Designing a minibinder against a DUF3786 protein

The target is a DUF3786 domain-containing protein from Anaerolineae.

Target sequence: MSDIRRDWKPSRGQTSADQLAGRVEELRSTLRVRDPELVAARSGSSWLRLGPDRGELHLPLWGNICIFSFPELMGYTNHDDRLSDFQQALLLYYLLTADGAPLTDHWISFADLPDGRTYNAAFQGYSGDEIVKTFGLNLNGFKSACDKAGGIPVEWGSASFVFQALPRLPLMVTYWLGDEDFPSACKIMFDESASHYLPIDACAILGGMVAKKIIHS

Starting binder: MRSSEEFREELRRYLELMARIMFLLFAFRADDSEDEGSPEGRRIERLYEEFLKVYDAMMKILDR

Here is the predicted structure of the unmutated complex.
Amino acid sequence: MSDIRRDWKPSRGQTSADQLAGRVEELRSTLRVRDPELVAARSGSSWLRLGPDRGELHLPLWGNICIFSFPELMGYTNHDDRLSDFQQALLLYYLLTADGAPLTDHWISFADLPDGRTYNAAFQGYSGDEIVKTFGLNLNGFKSACDKAGGIPVEWGSASFVFQALPRLPLMVTYWLGDEDFPSACKIMFDESASHYLPIDACAILGGMVAKKIIHS
Amino acid sequence: MRSSEEFREELRRYLELMARIMFLLFAFRADDSEDEGSPEGRRIERLYEEFLKVYDAMMKILDR
Repeated sequence: MSDIRRDWKPSRGQTSADQLAGRVEELRSTLRVRDPELVAARSGSSWLRLGPDRGELHLPLWGNICIFSFPELMGYTNHDDRLSDFQQALLLYYLLTADGAPLTDHWISFADLPDGRTYNAAFQGYSGDEIVKTFGLNLNGFKSACDKAGGIPVEWGSASFVFQALPRLPLMVTYWLGDEDFPSACKIMFDESASHYLPIDACAILGGMVAKKIIHS
Repeated sequence: MRSSEEFREELRRYLELMARIMFLLFAFRADDSEDEGSPEGRRIERLYEEFLKVYDAMMKILDR
């Protein structure tokens, strides 16, 4: 019931950086009392035992391995660079939320995610619509950018690519090529199980992240 | 037909969702800037702070 996804609210009187750092520590405190082996199993992460009651959680973010010490829950890249507080917050949300639900292979829109309908217009505006602004009628440019950004092609629309944001949270980016009479369209879609792995606000952020990765490839 | 209380609760949930998303979007944008504390990062922080002023005012109205 005390769902970390729904109880937290930003507050005035702190910088965004201070507030984020505080949020990261709240997430650590909540996760620290859980069994890391179960956390790894439920999230599709790996648990590396290093001693009694200590070890490491390993998981990819966009294919890049991230490592969280346990019980400290400090996050690092596999090159020992510290993860940013933003990256740590996102990954800790995932580790806390993950319940092990299987992927369904049923792709749904952001609007069809729990709590997604009322924010979908904004989500589309900064995600799919920005991709369309960048590529327009240039379907080959879109395909090249997705390939460079680590997308795996699948057969859907004019072109479609799946991105493994997190081990059990794939995103599918689908482009429909327009013409002289109709603009192109692009949507970012989620597996139906996505709410088992991240709250809607973090899902919205993943959409922005994948759009940025594609646009800046 | 939606009651006044149902409408207020729906608006509260929407504003809370918006606040969480805006916080994470600003945090993501700040994290992606060239340097922590850069001019761009400070501008993003100011935008977030202004958003929170409006959010706090609206939540106080809804909580009355």

Every structure and outcome here is computed, not measured, with each effect judged by comparing predicted interfaces.

We begin with I21N + F28L + E45A + K53T, which ranks worse than the starting design. In that design, binder I21 rests against target Y119, D201 and A204, and binder F28 against target F86, M209 and K212. Shrinking side chains or making them polar could weaken that packing, but the mutant cannot be placed reliably, so the cause stays open. The start remains the parent sequence, the best design so far.

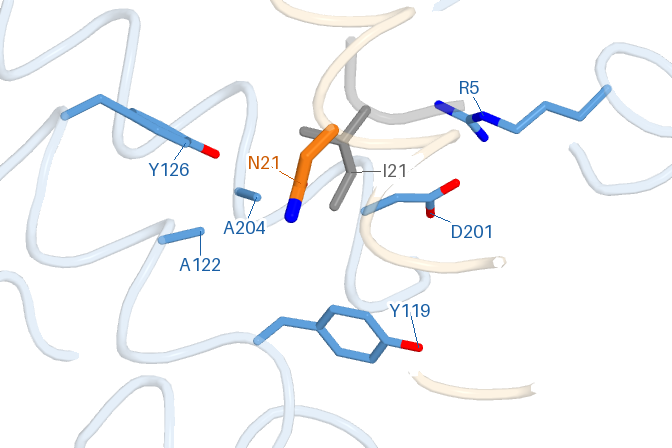
I21N near target Y119, D201 and A204, with the old side chain gray, the new one orange and target residues blue. Only one of the repeated predictions is pictured each time, with dashes for its possible hydrogen bonds; only those that persist from model to model count as bonds in the text.

Next comes L52M + K53M, on the binder's second helix, and it ranks better. M52 keeps the leucine's contacts with target P10 and R12 and adds S11, while M53 still lies against R12. Flexible methionine may follow this target loop more closely, and losing the lysine removes a positive charge beside an arginine. Both changes enter the parent sequence.

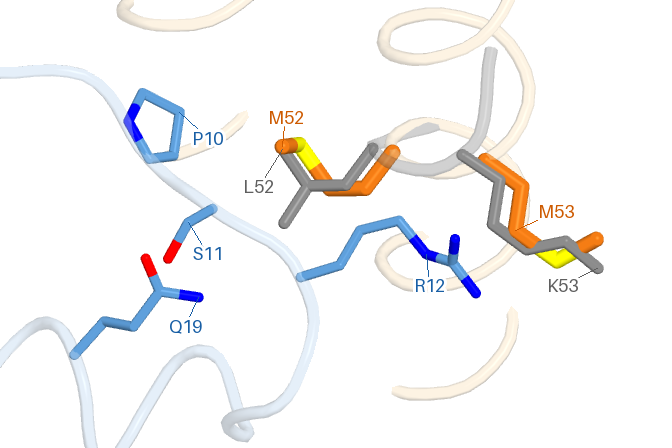
L52M + K53M beside target P10, S11 and R12.

The single change F28W, on the first helix, also ranks better. Tryptophan retains target F86, M209 and K212 and reaches I205 and G208 as well. Glycine leaves room on a helix surface, and the larger ring plausibly fills it. We carry W28 forward.

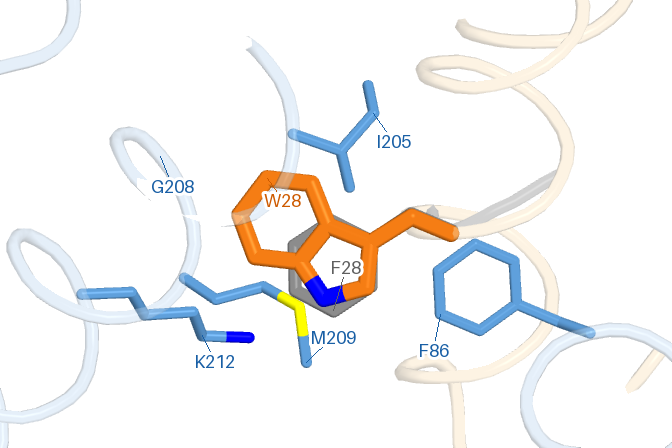
F28W among target F86, I205, G208, M209 and K212.

With L24F + L25Q + A30L, the design ranks better and becomes the parent sequence. Where leucine 24 met target D201 and I205, phenylalanine also reaches F86, A89, L90, Y93 and A202, a largely hydrophobic pocket. Binder Q25 gives up target I205 but hydrogen-bonds to Y126, and binder L30 just grazes target S16. The changes arrive together, so they share the credit.

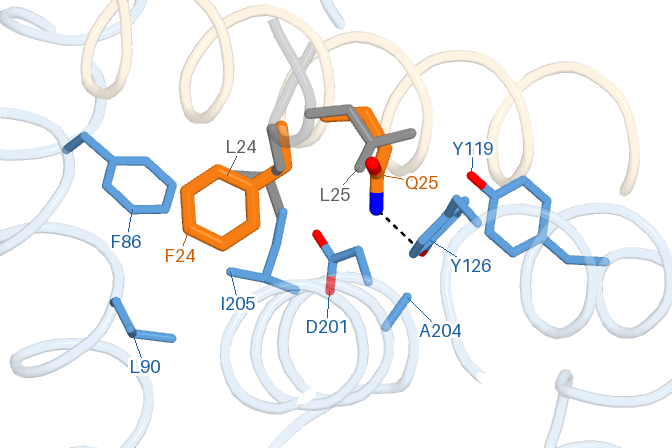
L24F + L25Q with target F86, L90, Y126, D201 and I205.

Y14K leaves the ranking about where it was. The binder's tyrosine leaned on target T118, whereas lysine hardly reaches it, which suggests that this contact matters little. The parent sequence stays.

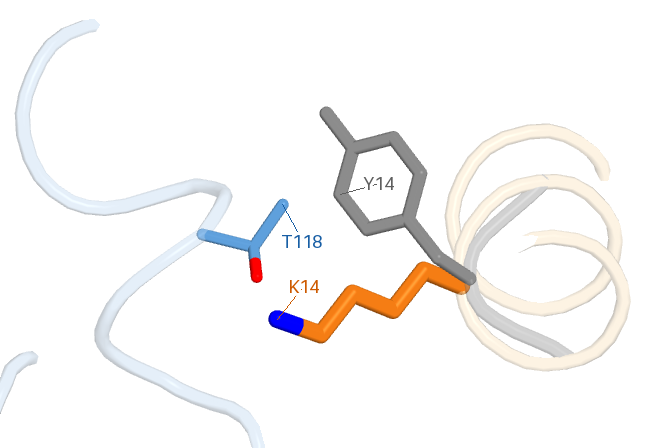
Y14K next to target T118.

The mutant Q25W + L30H + Y55E ranks worse and is dropped. Binder W25 lies against target Y126 and I205 but lacks the glutamine's hydrogen bond. H30 skims target S16 as leucine did, and position 55 loses its faint contact with target K9 and P10. The missing hydrogen bond is one possible cause.

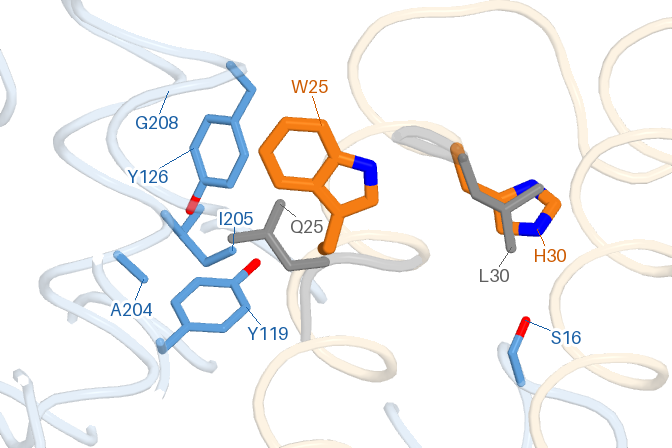
Q25W + L30H near target S16, Y126 and I205.

R20D + F23W + Y55E + D56I ranks far worse. Binder F23 was nestled among target W8, P10, S16, Q19 and L20; tryptophan keeps only Q19. D20 trades target R6 and W8 for a salt bridge to R5, I56 loses the salt bridge to target R12, and E55 makes no lasting contact. Binder E16 and A19 also let go of target K9 and P10, so the grip on this loop appears to unravel. We discard the mutant.

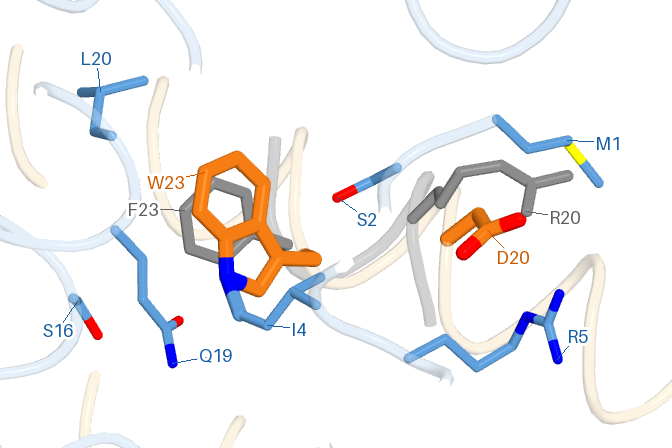
F23W + R20D near target R5, S16, Q19 and L20.

For Y14T + F24L + D56E, the ranking is essentially unchanged, and so the parent sequence stands. Binder T14 scarcely meets target T118, and E56 swaps the salt bridge with target R12 for a hydrogen bond to its backbone. L24 loses target A89, L90 and Y93 but holds F86, D201, A202 and I205. The phenylalanine's extra reach may therefore be dispensable, unless the other changes compensate.

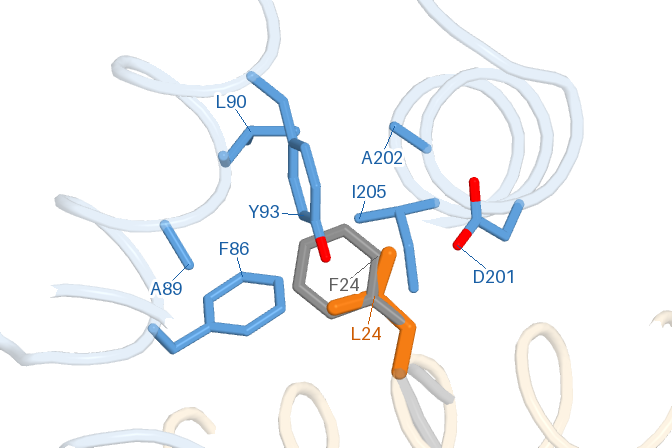
F24L among target F86, A89, L90, Y93 and I205.

M22Q ranks about level with the parent sequence and is not kept. Glutamine turns a glancing contact with target Y119 into a hydrogen bond, which perhaps only repays the cost of stripping water from the polar groups.

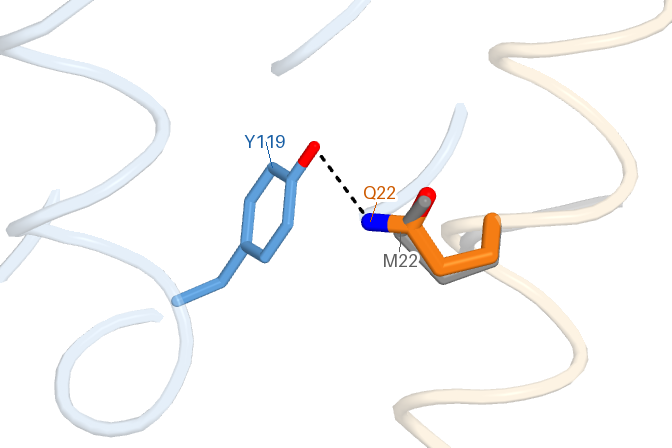
M22Q beside target Y119.

Now Y14K + L17I + M18I + D32E, which ranks better. Binder I17 stays on target D115, I18 shifts from target Y119 to T118, and E32 preserves the salt bridge to target K212. Farther away, binder L30 gains target A17, and binder E45 gains T15 and a hydrogen bond to the backbone of S16. Y14K alone made no difference, so the gain probably involves the other changes, perhaps through a small shift in how the binder sits. All four join the parent sequence.

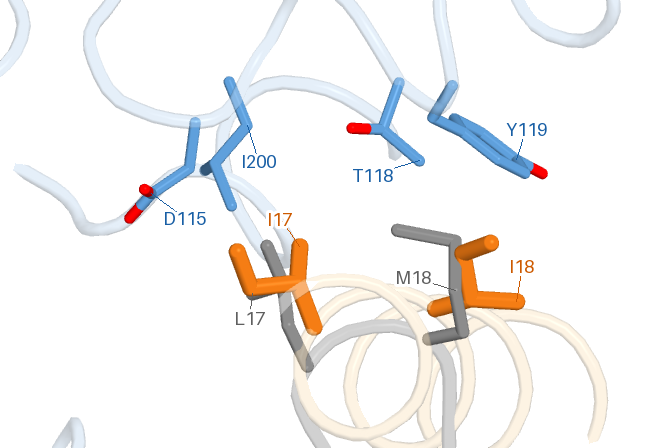
L17I + M18I near target D115, T118 and Y119.

M22Q + M53E + M58L ranks much the same and is set aside. Binder Q22 again hydrogen-bonds to target Y119. E53 lies along target R12 as methionine did, forming no salt bridge despite its charge, and position 58 stays off the interface.

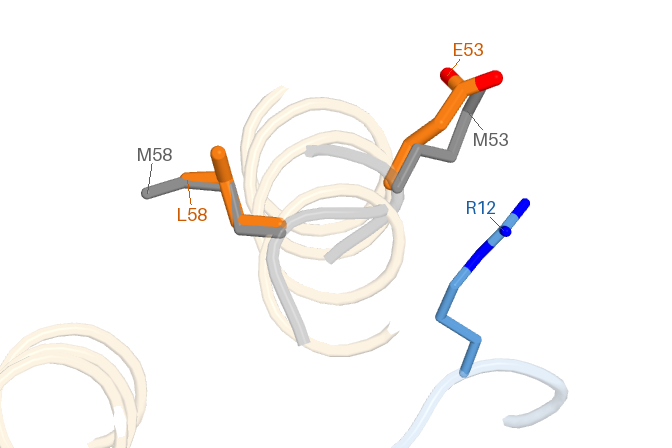
M53E + M58L, with target R12.

The combination D31E + E45Y + E49S ranks far worse and is rejected. Binder E31 keeps the aspartate's contacts with target S84 and F86. But binder E45 had hydrogen-bonded to the target's S16 side chain and the backbone of S16 and A17, and tyrosine merely brushes this region. S49 also loses the salt bridge to target R12. A carboxylate suits the exposed backbone amides at the start of a helix, so losing these acidic anchors is a likely explanation.

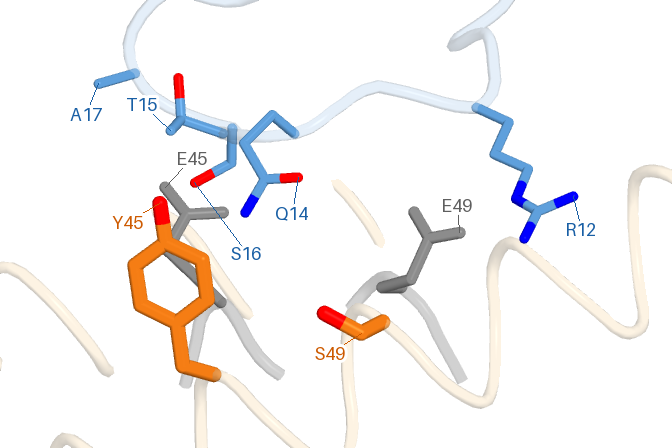
E45Y + E49S near target R12, T15, S16 and A17.

F24V + E32Q + Y48W + E49Q ranks worse, leaving the parent sequence in place. Binder V24 holds only target F86, D201 and I205. Q32 and Q49 exchange salt bridges to target K212 and R12 for hydrogen bonds to K212 and the Q14 backbone. W48 touches target P10 and S16 but lacks the tyrosine's hydrogen bonds to Q19 and the S11 backbone. Any of these losses could contribute.

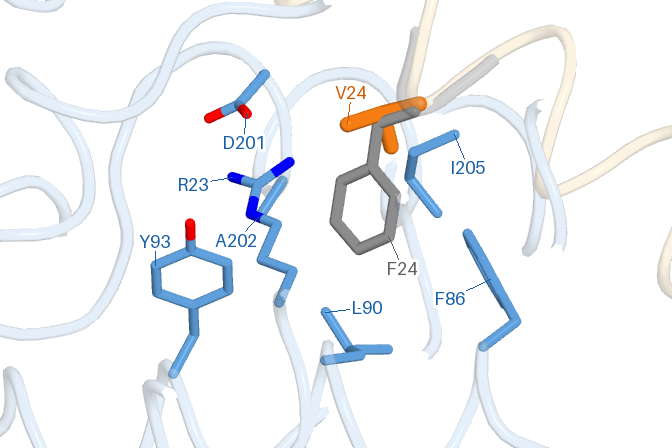
F24V among target F86, L90, Y93, D201 and I205.

I21V + A27M + D31E + D56F likewise ranks worse and goes no further. The shorter V21 loses target I200, while M27 adds target S16, F56 adds target S11, and E31 keeps its partners. Binder E45 loses its hydrogen bond to the target's S16 backbone, so added bulk nearby may be disturbing that anchor.

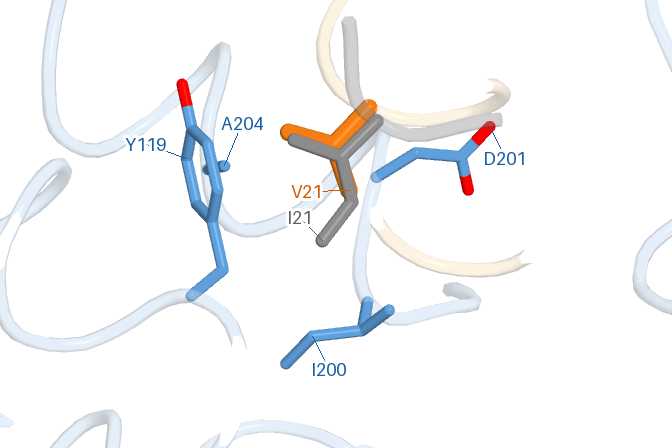
I21V beside target Y119, I200 and D201.

E36R, in the binder's loop, makes little difference to the ranking and is not adopted. It removes a negative charge near target D18 and touches target A17, but binder A19 loses target P10, so the effects may cancel.

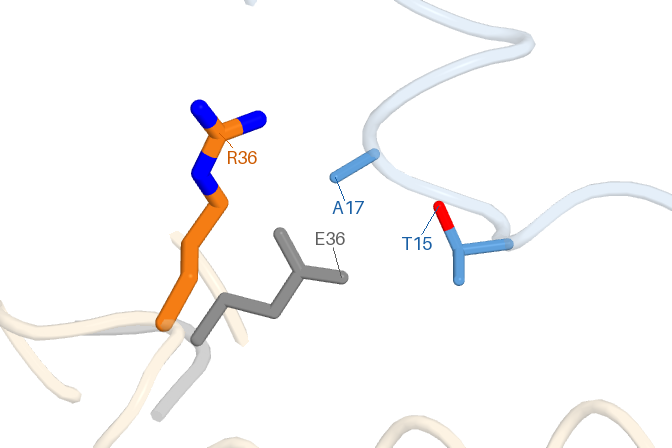
E36R near target T15 and A17.

The best design is thus the parent sequence established by Y14K + L17I + M18I + D32E, and it ranks far better than the start.

Final binder: MRSSEEFREELRRKLEIIARIMFFQFAWRLDESEDEGSPEGRRIERLYEEFMMVYDAMMKILDR

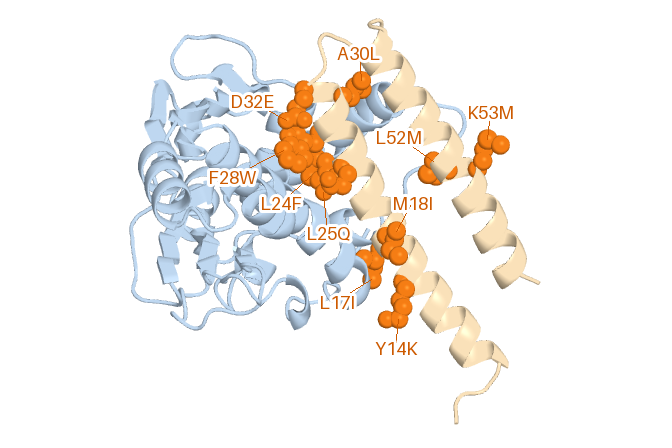
The final complex, with the target pale blue, the binder pale orange and side chains that differ from the start as orange spheres.

So what does this target want? On the binder's first helix, the predictions favor a hydrophobic core: I21 against target Y119 and I200, F23 among target W8, P10 and L20, phenylalanine or perhaps leucine at 24, and tryptophan at 28, over target I205 and G208. Around it they favor polar partners, with Q25 for target Y126, D31 for target S84 and an acid at 32 for target K212.

On the second helix, they favor E45 and Y48 hydrogen-bonding around target S11 to Q19, and E49 and M52 against target R12. Binder positions 14, 22 and 53 appear more tolerant. The changes to avoid, though tested only in combinations, are smaller side chains at 21 and 28, valine at 24, tryptophan at 23 or 25, and loss of the acids at 45 and 49.